# Side chains at a minibinder's interface with UPF0225 protein AB852_23915

The starting design was a 70-residue helical minibinder set against UPF0225 protein AB852_23915, from Actinomycetes. All structures and binding outcomes described here were predicted computationally, not measured.

Target sequence: MARRPSRNARSRPARDAAAGLGAGPAPAAPVDCPCGAGPAYAECCGRFHRGEGAAATAEALMRSRYAAFVVRDAGYLLRTWHPSTRPPVVEFDPALRWTGLEITGTGEGSAFHAVGTVSFRASYLEDGRAGALVERSRFARVDGAWVYVDGEFGEG

Starting design: NKKEEIEKLIEKLNKSGQYYVRELLKKIENGEITTLEEALEDLRKNGSQWGFSFRKVEKVIKEIFEILNR

Structure prediction before any mutation:
Amino acid sequence: MARRPSRNARSRPARDAAAGLGAGPAPAAPVDCPCGAGPAYAECCGRFHRGEGAAATAEALMRSRYAAFVVRDAGYLLRTWHPSTRPPVVEFDPALRWTGLEITGTGEGSAFHAVGTVSFRASYLEDGRAGALVERSRFARVDGAWVYVDGEFGEG
Amino acid sequence: NKKEEIEKLIEKLNKSGQYYVRELLKKIENGEITTLEEALEDLRKNGSQWGFSFRKVEKVIKEIFEILNR
């Protein structure tokens, strides 16, 4: 019968300001990554948001962009957007809160491909009402990096 | 006039929503989009990652078509 008496001082979580937001206070950085891949945010999509590497696949990019919507990182969204489809600005509506991501399929998009698609269902609350966005997103490489091109509507 | 009414509707949106709706209006003006149904389909295809409220923009699009149909 094993017993461990120790437990410990745990470091207090630092409440991080999300880098790159231009308007309004960012929500506190999440502990778990919102993309659902499992690691803590700081070691998952947070690395990409801080510029510590780039997504190697279209799926990884899609997950990192979803996380950027959650933490409201407009700069990351804009710099990972294909130049031909990039809006001039991203502003986050405070009534919209993303609550979950499910990847439902991929086409190509590996480290060895130049294009890819990711199908997903992203759950949200808008003014307290639940909803979901179902999309097949297109991705391409520009100068060797994966970027978001546009969405393609799937069947309802 | 209709143009002024539509501009007042657009001004209710955040900057992302305003930009999207102005781009949609260009498609309406050039005949690429001619019905409310086509406009709402454009929103579903192209609006998902712009950071604006889908519901607010949808409402503005519907109101624009009401004005255009007068």

The loop between the binder's third and fourth helices made much of the contact. Its Gln49 hydrogen-bonded to target Arg65 and lay against target Phe69, Trp81 and Tyr148, while its Ser48, Gly51 and Ser53 hydrogen-bonded to target Glu135, Asp93 and Glu126, respectively. Near the start of helix 2, binder Asn14, Lys15 and Ser16 gathered around target Glu91. From helix 4, binder Arg55 and Lys56 formed salt bridges with target Glu126 and Asp93.

Each design was made from, and compared with, the best one so far, called the parent sequence.

## The central loop and its surroundings

If Gln49His was made, binding was predicted to be comparable to the parent sequence's. Histidine kept target Trp81 and reached Pro87, but gave up Arg65, Phe69 and Tyr148. A new hydrogen bond from binder Trp50 to target Glu135 may have offset those losses. The mutation was not kept.

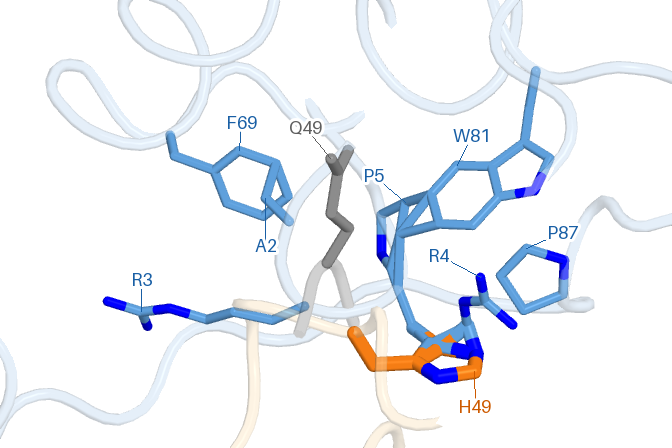
Gln49His, with the old side chain gray, the new one orange, and target residues including Phe69, Trp81 and Pro87 blue. Each close-up shows one of several predicted models, with close polar atoms joined by dashes; the text goes by what most predictions agree on, which may be fewer bonds.

For Arg44Met with Ser53Asp, predicted binding deteriorated sharply relative to the parent sequence. Binder Arg44, in helix 3, had rested on target Phe153, and binder Ser53 had hydrogen-bonded to target Glu126. The variant could not be placed reliably. Aspartate may have repelled the glutamate, but this design alone could not separate the two mutations.

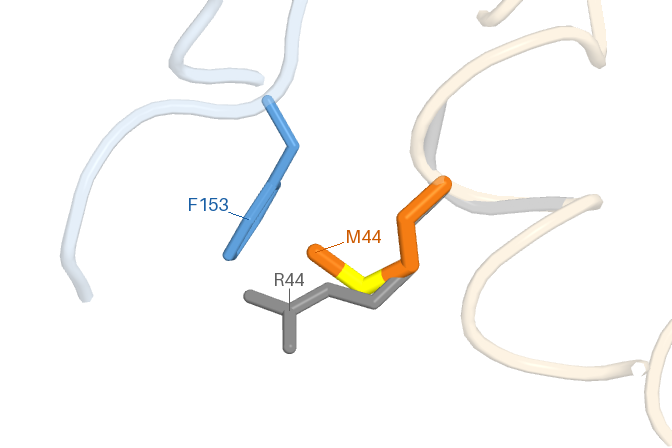
Arg44Met beside target Phe153, with the variant laid onto the parent's pose.

Gln49Ile: modelled binding held steady. The branched hydrocarbon could not hydrogen-bond to target Arg65 and retained only Trp81. Binder Arg44 also left target Phe153, but binder Phe54 settled against target Leu96, Trp98 and Tyr124, perhaps in compensation. The parent sequence stayed as it was.

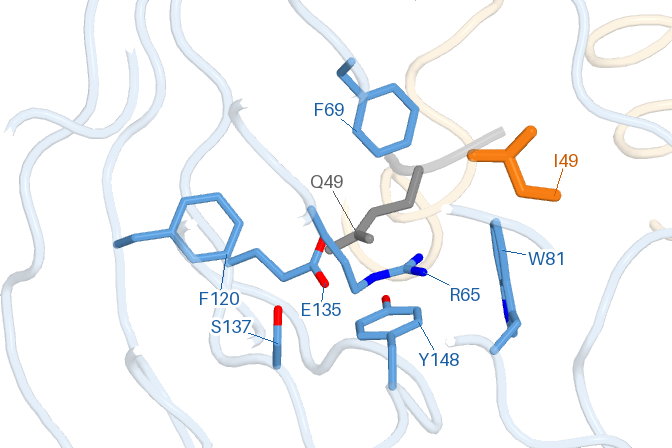
Gln49Ile among target Arg65, Phe69, Trp81 and Tyr148.

In the presence of Gln49Pro, predicted binding appeared diminished. No dependable pose replaced the one in which glutamine had joined target Arg65 to the nearby aromatic rings. Proline removes the side-chain amide and restricts the backbone. Since histidine and isoleucine had been tolerated, that restriction was the likelier problem.

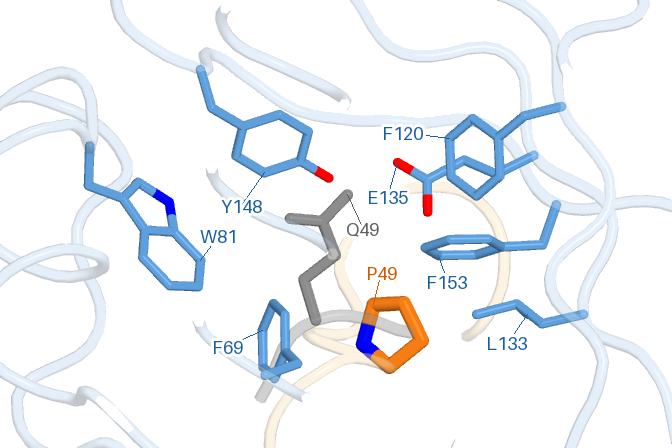
Gln49Pro with target Phe69, Trp81, Glu135 and Tyr148.

Binding was computed for Ser48Leu, which neither helped nor hurt. Serine had touched target Leu133 and hydrogen-bonded to Glu135, whereas leucine lay against target Phe69, Trp98 and Phe120. Binder Arg55 also lost its packing against target Glu126. Exchanging a polar bond for hydrophobic contact seemed an even trade, and serine stayed.

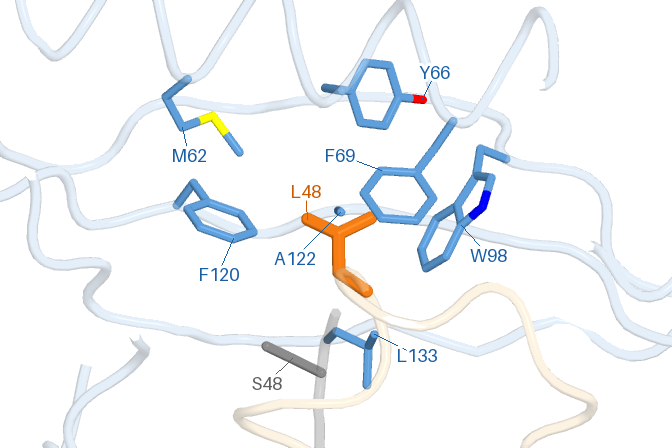
Ser48Leu near target Phe69, Trp98, Phe120 and Leu133.

## Helix 2 and the loop

If Ser16Leu and Tyr19Leu were made together, binding was expected to be poorer. Binder Ser16 had hydrogen-bonded to the backbone of target Glu91, and binder Tyr19 had lain against target Pro87 and Pro88. The variant's placement was uncertain. Leucine offers neither a hydroxyl nor a flat ring to set against proline, so either loss could have mattered.

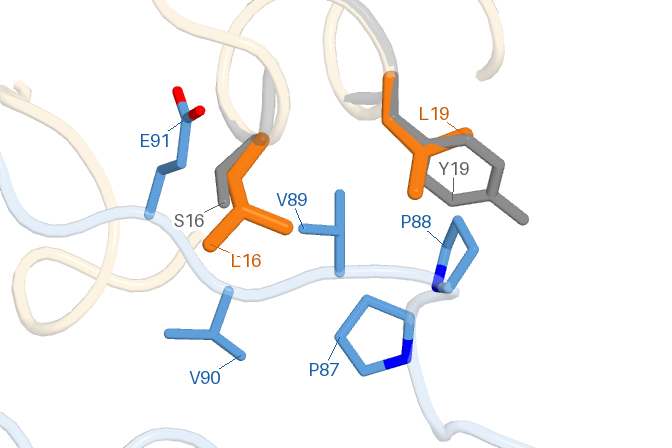
Ser16Leu and Tyr19Leu along target Pro87 to Glu91, overlaid on the parent's pose.

For Gln49Leu, predicted binding was essentially unchanged from the parent sequence. Leucine lost glutamine's hydrogen bond and most of its packing, only grazing target Phe69. The binder shifted, bringing its Phe54 against target Trp98 and Tyr124 and giving its Arg55 a backbone hydrogen bond with target Glu126. Those gains may have covered the loss, but the mutation was not adopted.

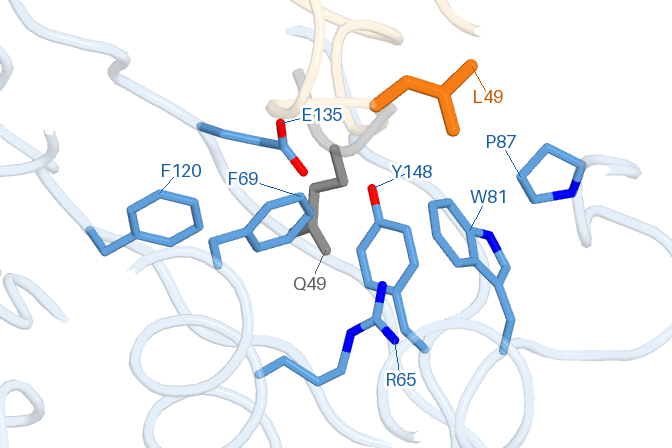
Gln49Leu among target Arg65, Phe69, Trp81 and Tyr148.

Lys15Trp: modelled binding deteriorated severely. Lysine had lain against target Glu91 and shared a backbone hydrogen bond with it, while the variant found no convincing position. A bulky, neutral indole may have fitted poorly where a flexible, positive side chain had sat beside an acid.

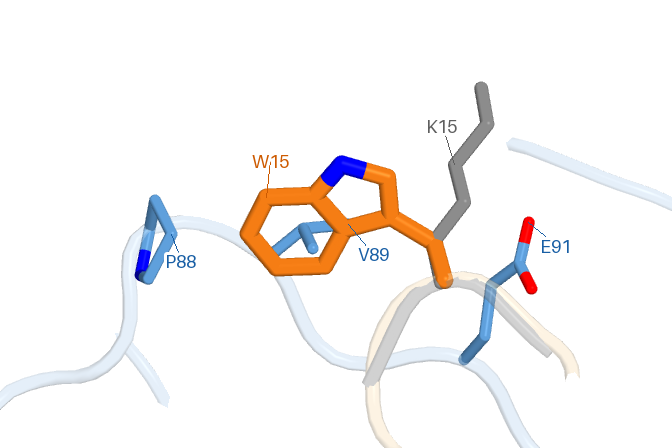
Lys15Trp near target Pro88, Val89 and Glu91, overlaid on the parent's pose.

With Ser53Asp alone, predicted binding appeared greatly diminished, and no reliable pose emerged. Serine's hydroxyl could donate a hydrogen bond to target Glu126, whereas aspartate would bring a like charge. This mutation was therefore enough to explain the earlier loss alongside Arg44Met, whose own effect remained unknown.

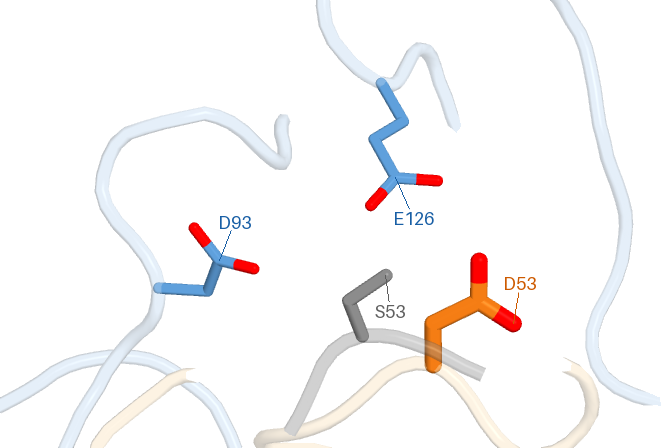
Ser53Asp with target Asp93 and Glu126.

Binding was computed for Ser16Gln with Lys45Glu, a pair that hurt it. Binder Gln16 still had a backbone hydrogen bond with target Glu91, but Glu45, in binder helix 3, lost lysine's light contact with target Gly151 and Phe153. The pose shifted, taking binder Asn14 off target Glu91 and binder Tyr19 off target Pro88. New contacts from binder Gln49 to target Leu96 and Tyr124 apparently did not compensate. Neither mutation could be blamed alone.

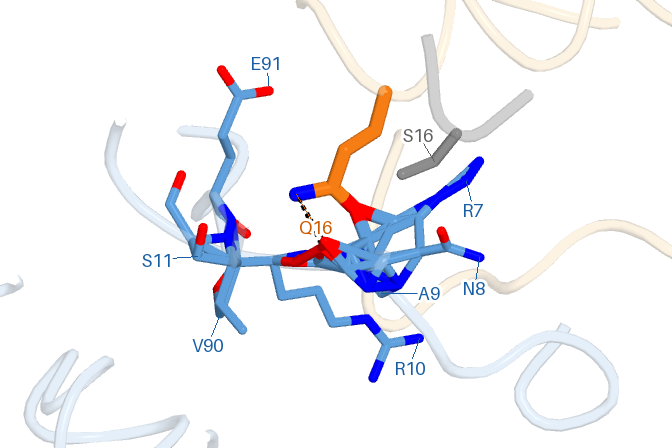
Ser16Gln with target Val90, Glu91 and the stretch from Arg7 to Ser11.

## Helix 4 and the aromatic pocket

If Glu58Arg was made, binding was predicted to be far better. The glutamate in helix 4 had made no lasting target contact, whereas arginine formed a salt bridge with target Glu155. Binder Gln49 also gained a hydrogen bond to target Glu135. Reversing the charge plausibly suited a site rich in acidic residues, and this design became the parent sequence.

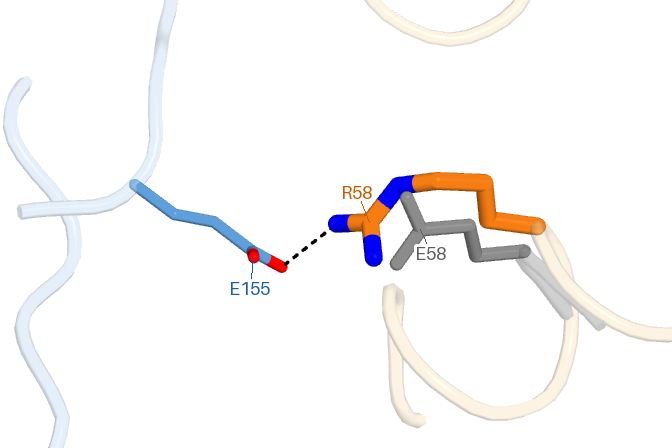
Glu58Arg beside target Glu155.

For Gln49Trp with Phe54Leu, predicted binding improved relative to the new parent sequence. Tryptophan gave up the hydrogen bonds to target Arg65 and Glu135, kept Phe69, Trp81 and Tyr148, and added Met62, Tyr66, Phe120 and Leu133. In binder helix 4, Phe54 had rested on target Leu133 and Phe153, while leucine merely brushed Leu133. Binder Lys45 and Trp50 gained backbone-to-backbone hydrogen bonds with target Gly151 and Glu91, respectively, and binder Arg44 reached target Gly154. Both mutations were carried forward, though this design could not show which had helped.

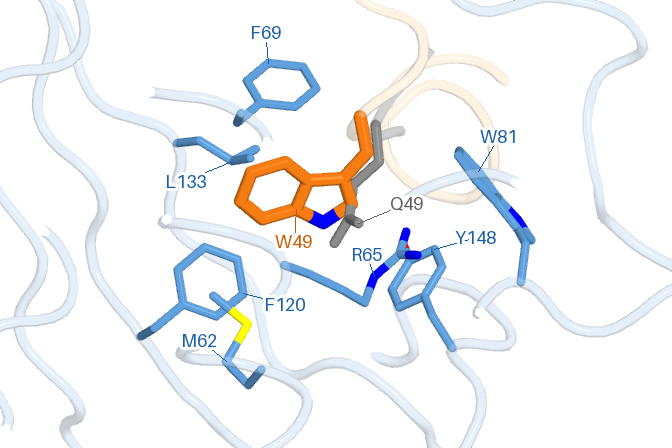
Gln49Trp among target Met62, Phe69, Trp81, Phe120, Leu133 and Tyr148.

## The loops and their polar partners

Ser53Asn: modelled binding fell far below that of the parent sequence. The arrangement in which serine bonded to target Glu126 gave way to an uncertain one. Because asparagine is neutral, repulsion could not explain both substitutions at this position. Serine's small size or hydroxyl geometry probably mattered.

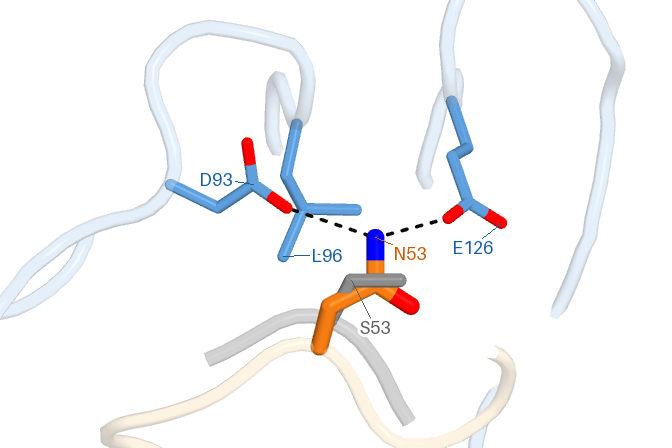
Ser53Asn near target Asp93, Leu96 and Glu126.

In the presence of Trp49Pro and Arg55Ser, predicted binding appeared much weaker. Tryptophan had filled the target's aromatic pocket, and arginine had formed a salt bridge with target Glu126, despite lying near target Arg129. The variant had no trustworthy placement. Proline had already been harmful here, so the cost of losing arginine, if any, was unclear.

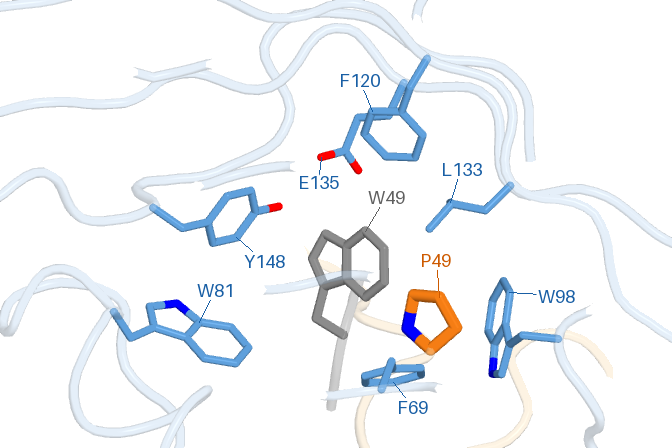
Trp49Pro with target Phe69, Trp81, Phe120 and Tyr148, overlaid on the parent's pose.

Binding was computed for Asn14Ile, which hurt it badly. In the loop before helix 2, asparagine had lain against target Glu91 and hydrogen-bonded to its backbone. Isoleucine's side chain cannot make that bond, which may explain why the variant could not be positioned with confidence.

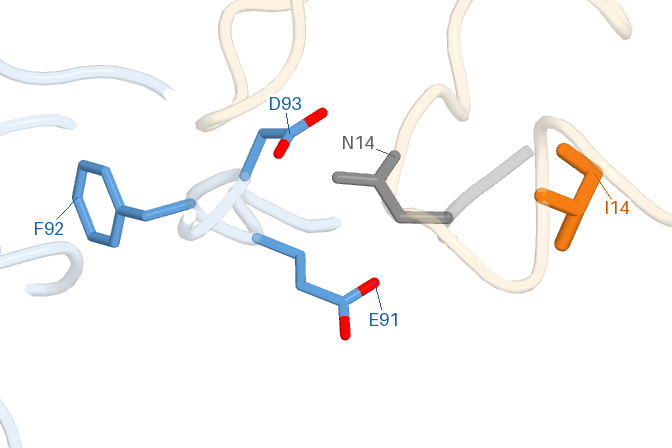
Asn14Ile beside target Glu91, Phe92 and Asp93, overlaid on the parent's pose.

## The pocket and its rim

If Trp49Gln was made, restoring the original residue, binding was expected to be better. Glutamine covered less of the pocket but recovered its hydrogen bonds to target Arg65 and Glu135. Binder Ser48 bonded to target Tyr148 and binder Ser16 packed against target Glu91, while binder Arg44 left target Gly154. This became the parent sequence. It differed from the Glu58Arg design only by Phe54Leu, which pointed to leucine as the source of the earlier paired gain, although its sparse contacts did not explain why.

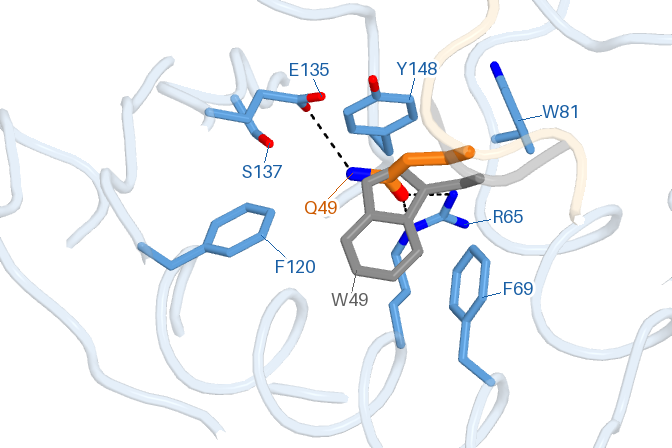
Trp49Gln among target Arg65, Phe69, Trp81, Glu135 and Tyr148.

For Gln49Leu on this parent sequence, predicted binding deteriorated sharply. Leucine lost the bonds to target Arg65 and Glu135 and only skimmed Phe69, Trp81 and Leu133. Binder Tyr19 gained target Pro87, but binder Ser16 and Lys45 lost packing against target Glu91 and Asp150. The same mutation had been neutral in the starting design, suggesting that the improved interface depended more on glutamine's hydrogen bonds.

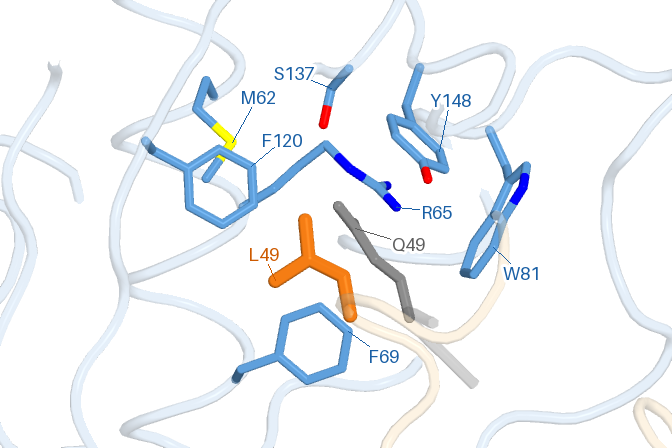
Gln49Leu with target Met62, Arg65, Phe69, Trp81 and Tyr148.

Tyr19Leu with Gln49Leu: modelled binding dropped steeply, leaving no dependable pose. The pair removed the ring resting on target Pro88 and the amide bonded to target Arg65 and Glu135. Gln49Leu alone had caused a large loss, so the contribution of Tyr19Leu stayed unresolved.

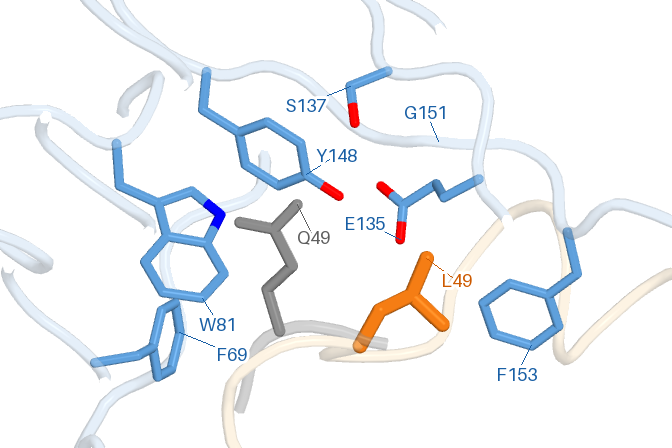
Gln49Leu in the paired design, with target Phe69, Trp81, Glu135 and Tyr148.

## The interface as a whole

The best design carried Phe54Leu and Glu58Arg. Its interface was modelled with confidence, and it was predicted to bind far better than the starting design.

Best design: NKKEEIEKLIEKLNKSGQYYVRELLKKIENGEITTLEEALEDLRKNGSQWGFSLRKVRKVIKEIFEILNR

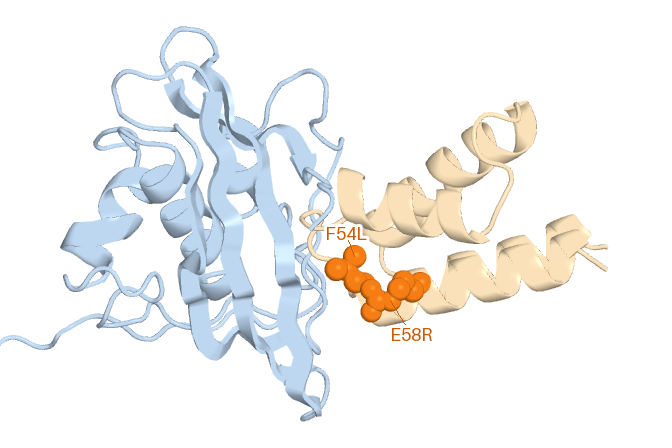
The whole complex, with the target pale blue, the binder pale orange, and the Phe54Leu and Glu58Arg side chains as orange spheres.

The predictions favored a central loop that combined packing with well-placed hydrogen bonds. Glutamine suited binder position 49, lying against target Phe69, Trp81 and Tyr148 while bonding to Arg65 and Glu135. Position 53 called for a small serine facing target Glu126. Binder Trp50 covered target Trp81, Pro87 and Pro88, and the backbones of binder Lys45, Trp50 and Gly51 paired with the target's. Around target Glu91, the predictions favored keeping polar Asn14 and Lys15 on the binder, while the evidence for its Ser16 and Tyr19 came only from paired mutations.

In binder helix 4, they favored leucine over phenylalanine at 54 and arginine over glutamate at 58, alongside the salt bridges from binder Arg55 and Lys56 to target Glu126 and Asp93. The bridge from binder Arg58 to target Glu155 was not among the best design's main contacts, so its benefit may have been more broadly electrostatic. The changes to avoid in the binder were proline at 49, leucine there in the improved interface, aspartate or asparagine at 53, isoleucine at 14 and tryptophan at 15.